Biochemist: The target is a DNA-binding response regulator of the OmpR family from Alphaproteobacteria, and the starting design is a 93-residue minibinder.

Target sequence: MTHALIIDDNMIFSHSVQKRLEGIGFRSFDKTWTEAQALTAADRRNPDLIVIGDDVEEGSALRAAQAITEKVPVPVLMVTADPIRAKLAIEDQGTVKGPFLLNQIEEAVKQARHVSPRSLDE

Starting binder: DSEDEKEFKKILLEIFGDIVKQFNLSKSELRKIRKLFKKNFRKNKDLAKKVAKSDSESLESNDVLSLLFKLKTDDKAEEIIEEVFDEIEERIQ

How does the binder sit?

Structural biologist: All structures and outcomes here come from computation, not experiment. Binder helix 1 lies against target M11, H15 and the stretch from D30 to W33. Helix 2 runs from target W33 past D9, N10 and I12 to A81 and P83. Binder D55 and S58 reach target R20, and helix 4 rests on target I12.

Biochemist: Each round is compared with the reference, the best design so far. We begin with I15Y and L47M. Binder I15 touches target H15, and binder L47 touches target F13 and A81. Should these mutations go into affinity maturation?

Structural biologist: No; they are predicted to undermine binding severely. The methionine keeps leucine's partners. The tyrosine meets target M11, H15 and K31 and hydrogen-bonds to the M11 backbone, while binder I19 loses target M11. The larger ring may disturb its neighbour's packing, though neither mutation is isolated.

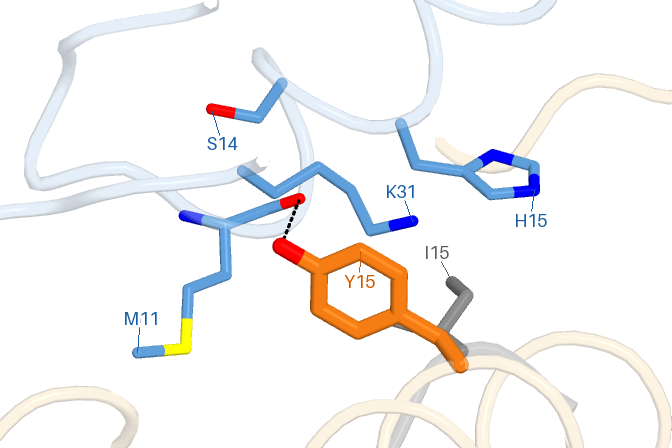
I15Y beside target M11, S14, H15 and K31, with the old side chain gray, the new one orange and target residues blue. Here and below, any dashes link polar atoms that lie close in one sampled model; the text follows the consensus of the predictions, so the two can differ.

Biochemist: Binder N44 hydrogen-bonds to target N10 and touches I12, while binder S54 rests on target P83. What's the binding outcome of N44K with S54L?

Structural biologist: No meaningful shift is predicted. The lysine touches target N10 without the hydrogen bond, and the leucine finds no stable partner. Gains elsewhere, including a salt bridge from binder D18 to target K31, may compensate.

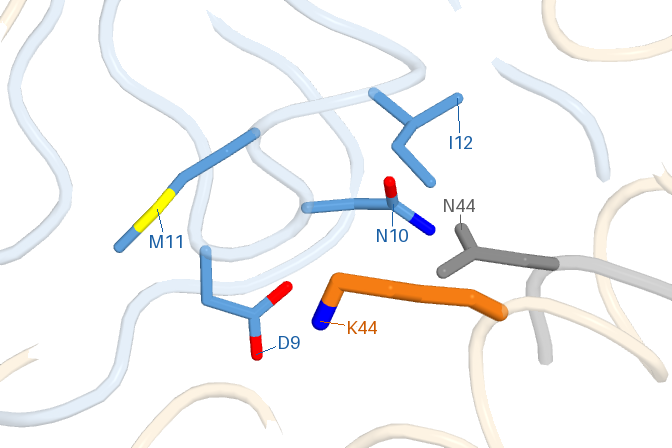
N44K beside target D9, N10, M11 and I12.

Biochemist: Binder F23 lies against target K31, W33 and Q37, and binder L36 against target D9, W33 and E57. Is F23N with L36I better, worse or the same as the reference?

Structural biologist: About the same, as modelled. The asparagine only grazes the old partners, the isoleucine loses target W33, and binder Q22 loses its hydrogen bond to target D30. The contacts don't explain why this costs so little.

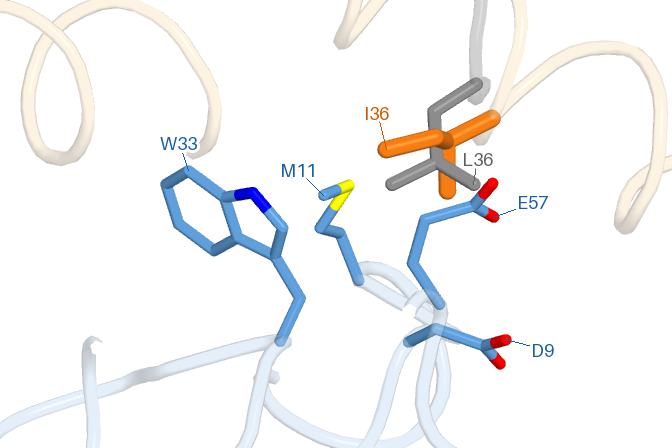
L36I beside target D9, M11, W33 and E57.

Biochemist: If those same residues flanking target W33 took F23M and L36F instead, would that be worth keeping?

Structural biologist: Not especially; predicted binding barely changes. The methionine retains target W33 and Q37, the phenylalanine retains target D9 and E57, and the hydrogen bond to target D30 goes again. Both positions seem to tolerate other hydrophobic shapes.

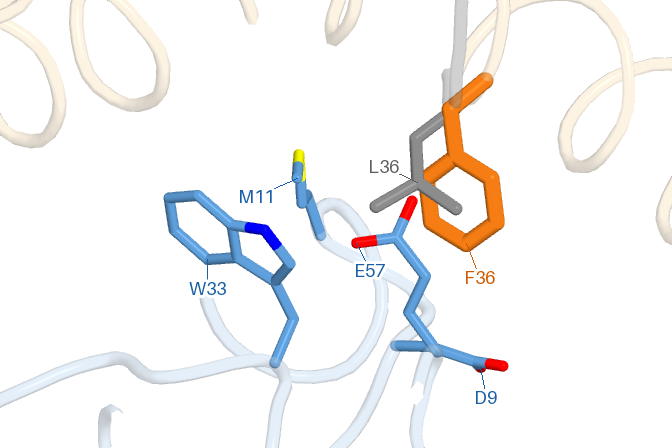
L36F beside target D9, M11, W33 and E57.

Biochemist: Binder F16 touches target M11, and binder V64 touches target I12 and H15. What is the expected outcome of F16Y with V64A?

Structural biologist: Probably unchanged binding. The tyrosine has no lasting contact, and the alanine keeps only target I12. The pose shifts and helix 2 loses some packing, perhaps offset by binder D18 pairing with target K31 and binder L36 reaching target M11.

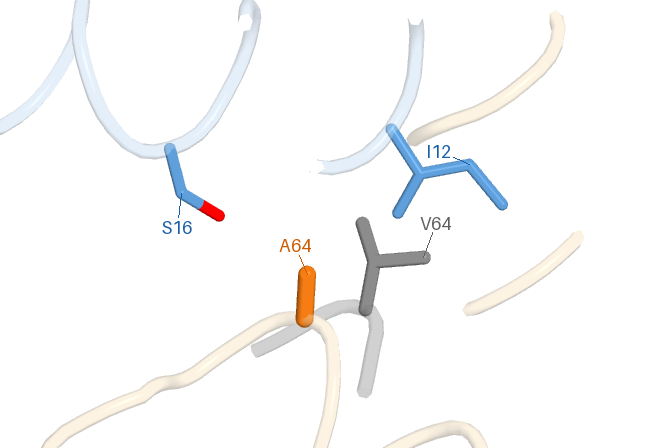
V64A near target I12 and S16, with the old binder overlaid on the new pose.

Biochemist: Binder I19 sits against target M11 and W33, and binder F23 against target K31, W33 and Q37. Should I19M and F23H go forward?

Structural biologist: Yes; they are predicted to boost binding, and this becomes the reference. The methionine keeps both partners. The histidine stays on target W33 and hydrogen-bonds to the target K31 backbone, while binder L25 also reaches target W33. A ring that both packs and bonds plausibly suits this strand, although the methionine may share the credit.

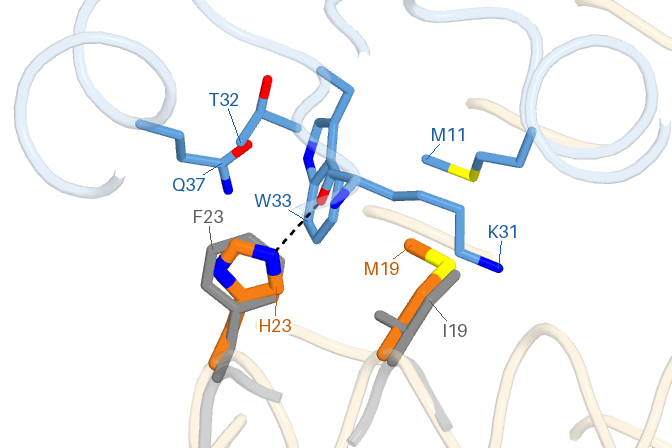
F23H and I19M beside target M11, K31, T32, W33 and Q37.

Biochemist: Binder H23 now holds target K31 and W33, whereas binder V51 has no consistent partner. What comes of H23T with V51W?

Structural biologist: A reduction in predicted binding. The tryptophan reaches target A81, P83 and L101, but the threonine loses histidine's contacts, and binder Q22 loses its bond to target D30. Since position 23 tolerated earlier replacements, the cost may be histidine's added advantage, the tryptophan's bulk, or both.

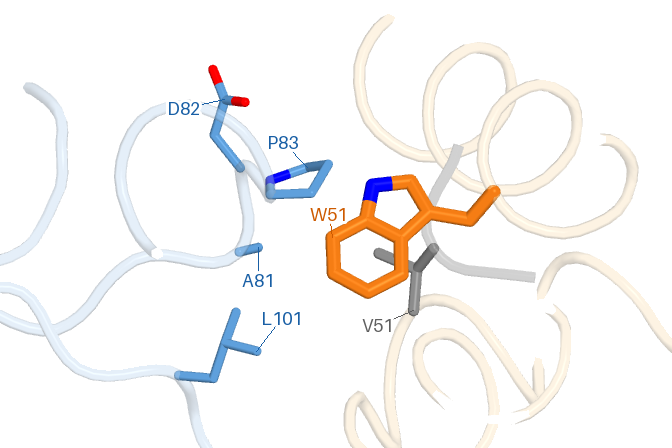
V51W near target A81, D82, P83 and L101, with the old binder overlaid on the new pose.

Biochemist: Binder M19 lies on target M11 and W33, and binder D55 now just brushes target N103. Is M19F with D55N better, worse or the same?

Structural biologist: Worse, by prediction. The asparagine remains marginal. The phenylalanine keeps both partners and adds target K31, and binder K43 pairs with target D9, but binder L25 leaves target W33. A rigid ring may fit less comfortably than flexible methionine, though the contacts don't settle it.

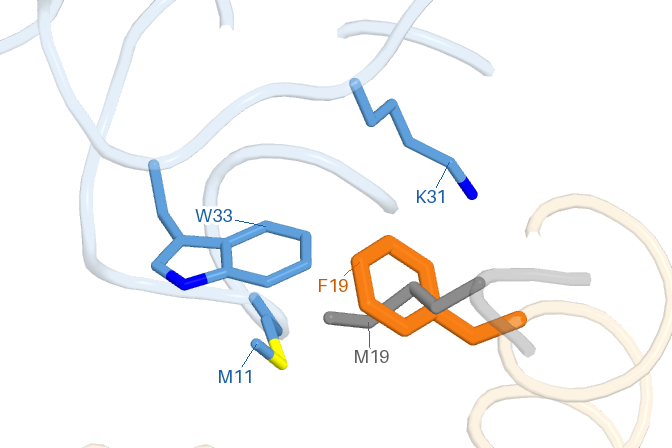
M19F beside target M11, K31 and W33.

Biochemist: Binder E14 touches target H15 and forms a salt bridge with target K19, while binder K50 grazes target D82. Would E14A with K50G be worth keeping?

Structural biologist: No, computed binding declines. Neither replacement holds on to the target. Losing the charge pair is a likely cost, and glycine may also loosen helix 2.

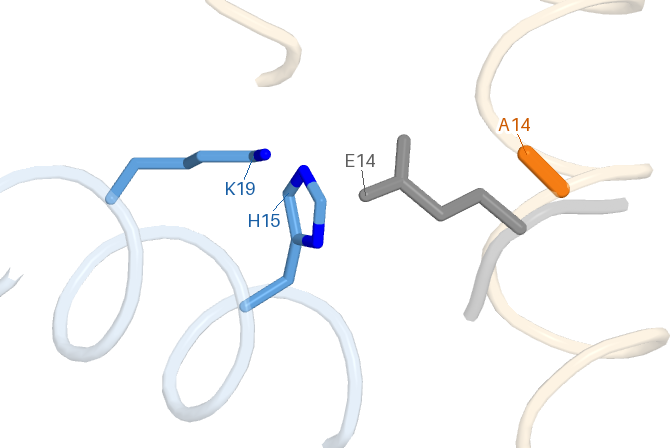
E14A beside target H15 and K19.

Biochemist: Binder I33 contacts target M11 and W33, and binder L65 contacts target I12. What should we expect from I33P with L65F?

Structural biologist: Probably improved binding, so both join the reference. The proline keeps target W33, and the phenylalanine reaches target A81. Binder D18 gains a salt bridge to target K31, and binder L36 replaces L25 against target W33. Proline often disrupts helices, so the gain may reflect a subtle repositioning, or the phenylalanine's longer reach.

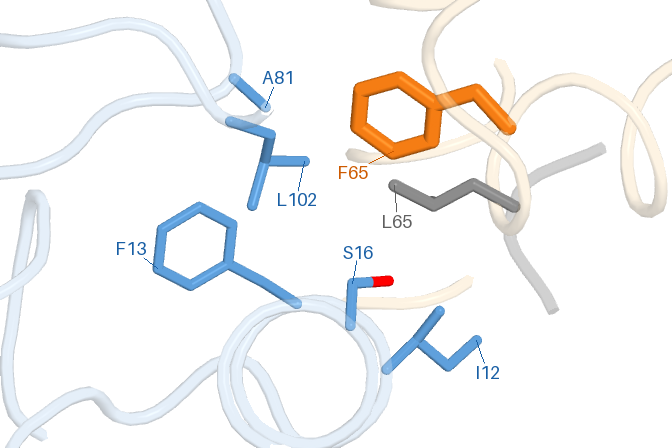
L65F beside target I12, F13, S16, A81 and L102.

Biochemist: Binder M19 still touches target M11 and W33, and binder E60 has no regular partner. Should M19Q and E60L go into affinity maturation?

Structural biologist: No; they are predicted to weaken binding. The leucine stays off the target, and the glutamine keeps target W33 but loses M11. A polar amide probably suits this hydrophobic patch poorly.

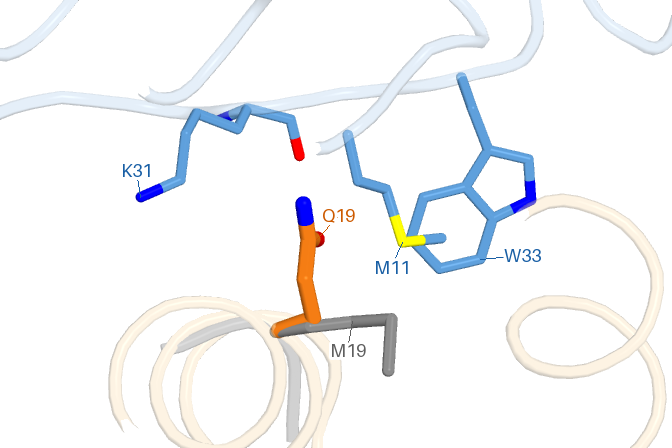
M19Q beside target M11, K31 and W33.

Biochemist: Binder P33 rests on target W33, and binder V64 on target I12. What's the outcome of P33I with V64L?

Structural biologist: A predicted reduction in binding. The isoleucine keeps target W33 and the leucine adds target H15. However, despite gains elsewhere, binder I15 loses target I12, binder H23 loses target Q37, and binder D18 loses its salt bridge. Either mutation might be unsettling helix 1.

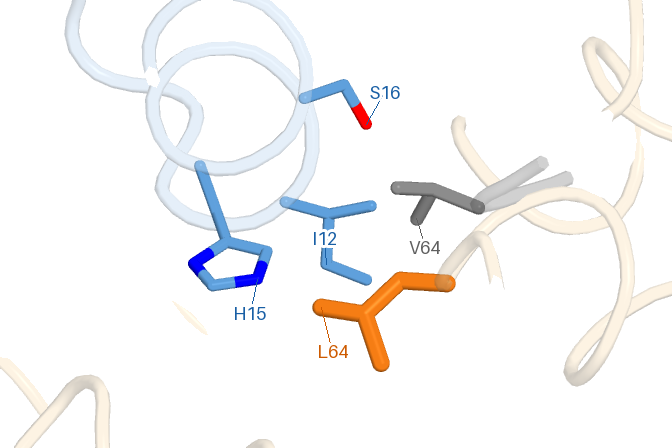
V64L beside target I12, H15 and S16.

Biochemist: Binder N40 hydrogen-bonds to the backbone of target D9 and touches N10, with binder P33 still on target W33. How does P33M with N40L compare with the reference?

Structural biologist: Far worse, as modelled. The methionine touches target M11 and W33, but the leucine hardly reaches target D9 or N10. Binder L36 loses target D9, and binder D18 loses its salt bridge. Leucine's side chain cannot hydrogen-bond, which is a plausible cause, though removing proline may contribute.

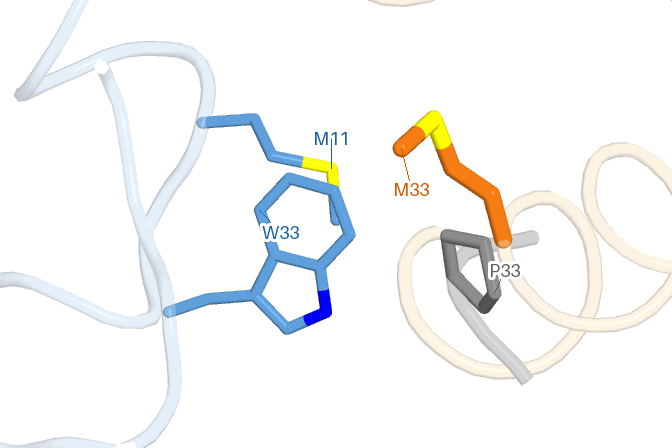
P33M beside target M11 and W33.

Biochemist: Binder S61 and N62 make no persistent contact with the target. Would S61E with N62S be worth adopting?

Structural biologist: Not especially; computed binding hardly moves. Neither new residue engages the target, which probably explains the indifference.

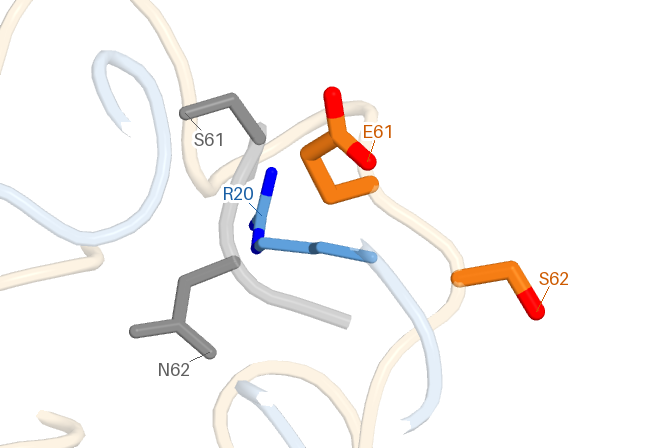
S61E and N62S with target R20, the old binder overlaid on the new pose.

Biochemist: Binder F16 sits on target M11, and binder V64 on target I12. What is expected of F16Y with V64F?

Structural biologist: Probably diminished binding. Both keep their partners, but binder M19 loses target M11. F16Y was tolerated alongside V64A, so bulk at position 64 is the likelier problem, although that earlier round used a different reference.

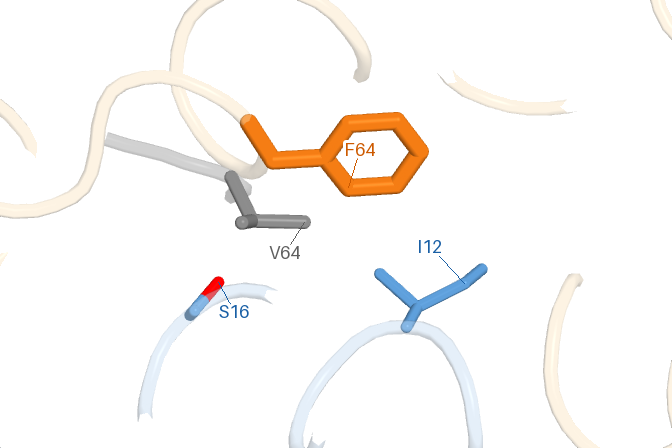
V64F beside target I12 and S16.

Biochemist: Binder Q22 hydrogen-bonds to target D30 and the K31 backbone, and binder P33 touches target W33. Should Q22N and P33D go forward?

Structural biologist: No; they seem to undermine modelled binding. The aspartate touches and hydrogen-bonds to target W33, but the asparagine loses hold of the strand. Being one carbon shorter than glutamine, it probably cannot span the gap. A charge beside the hydrophobic patch could also be costly.

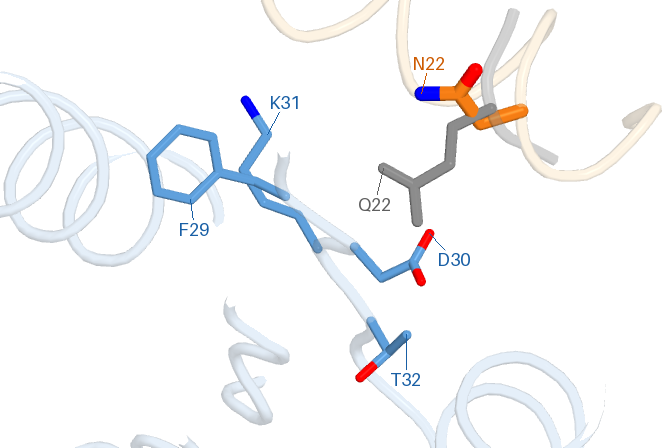
Q22N beside target F29, D30, K31 and T32.

Biochemist: Binder L47 now lies on target A81 and D82, and binder V64 on target I12. What's the outcome of L47I with V64I?

Structural biologist: No meaningful shift in predicted binding. Both isoleucines keep the same partners, suggesting that these sites accept conservative changes in shape.

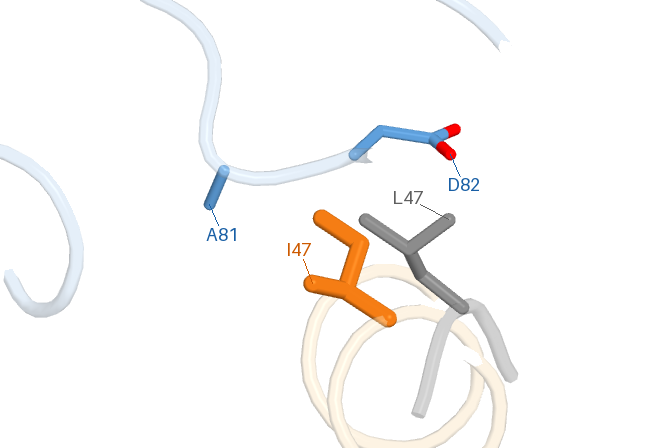
L47I beside target A81 and D82.

Biochemist: Binder I11 touches target H15, and binder L36 touches target D9, W33 and E57. Is I11V with L36Q better, worse or the same?

Structural biologist: Worse, according to the prediction. The shorter valine scarcely reaches target H15, and the glutamine has no stable partner. Since isoleucine and phenylalanine were tolerated at position 36, hydrophobic character may matter more than exact shape there, but the valine could share the blame.

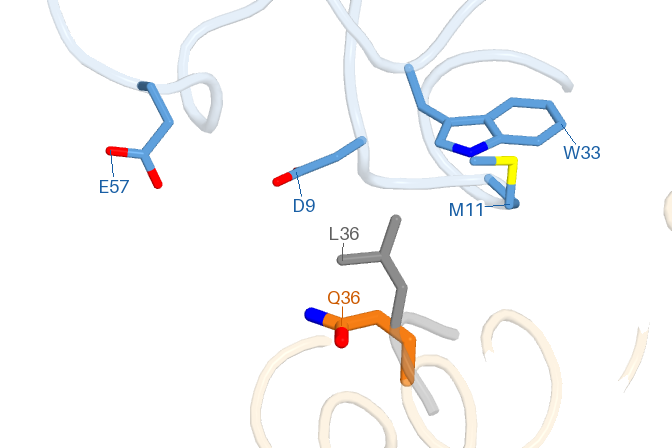
L36Q beside target D9, M11, W33 and E57.

Biochemist: In the current reference, binder S54 and S58 have no lasting target contacts. If S54L and S58Y were adopted, would they be worth keeping?

Structural biologist: Yes, predicted binding improves, and both are kept. The leucine meets target I84. The tyrosine lies against target A81, P83, L101, L102 and N103 and hydrogen-bonds to the A81 backbone, apparently filling space that serine cannot. S54L brought no gain alongside N44K, which points toward the tyrosine, but the leucine's new contact may also help.

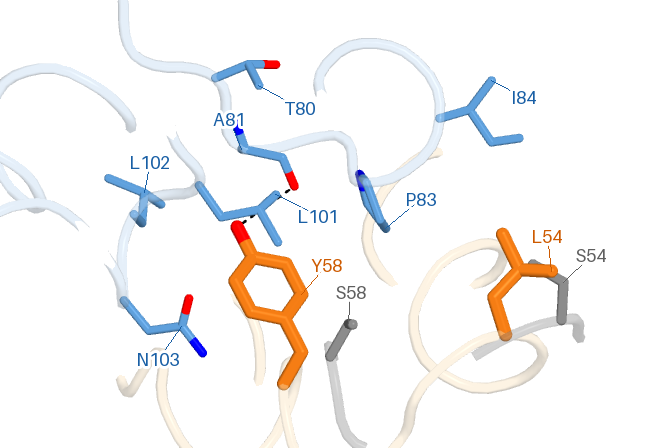
S58Y and S54L beside target T80, A81, P83, I84, L101, L102 and N103.

Biochemist: Which design is best overall?

Structural biologist: The one carrying I19M, F23H, I33P, S54L, S58Y and L65F. It is predicted to bind far better than the start, and its interface is modelled with confidence.

Final binder: DSEDEKEFKKILLEIFGDMVKQHNLSKSELRKPRKLFKKNFRKNKDLAKKVAKLDSEYLESNDVFSLLFKLKTDDKAEEIIEEVFDEIEERIQ

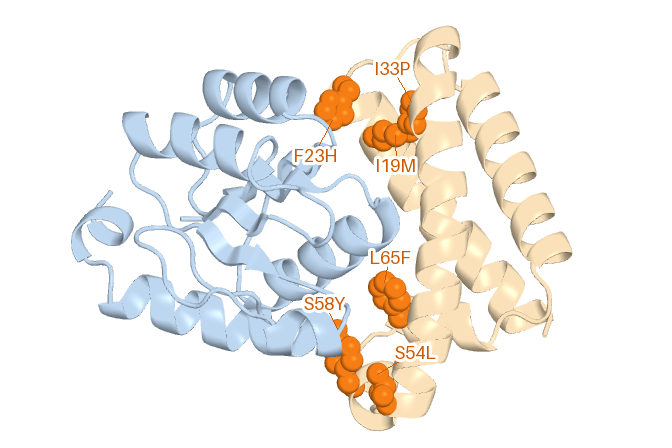
The final complex, with the target pale blue, the binder pale orange and side chains that differ from the start as orange spheres.

Biochemist: So what does this target want from a binder?

Structural biologist: The predictions favor hydrophobic cover over target M11, I12 and W33. Binder I15, F16, M19, P33, L36 and F37 supply it from the first two helices, while binder V64, F65 and L68 close over target I12. The favored combination has flexible methionine at 19, proline at 33, a nonpolar residue at 36, a small or beta-branched one at 64 and phenylalanine at 65.

Around that patch, they favor polar side chains that reach the target's backbone: binder Q22 and H23 to target K31, binder N40 to target D9, and binder Y58 to target A81. That tyrosine and binder L54 extend the packing to the surface around target P83, I84 and L102. At the rim, binder E14, D18 and K50 pair with target K19, K31 and D82, respectively.

They disfavor designs with large rings at binder positions 15, 19, 51 or 64, glutamine at 19 or 36, a shorter side chain at 22, or loss of the charge at 14 or the hydrogen bond at 40. The mutations came in pairs, so each single-position preference remains an inference. An added contact is not enough by itself, since several designs that gain one lose packing or bonds elsewhere and are predicted to bind less well.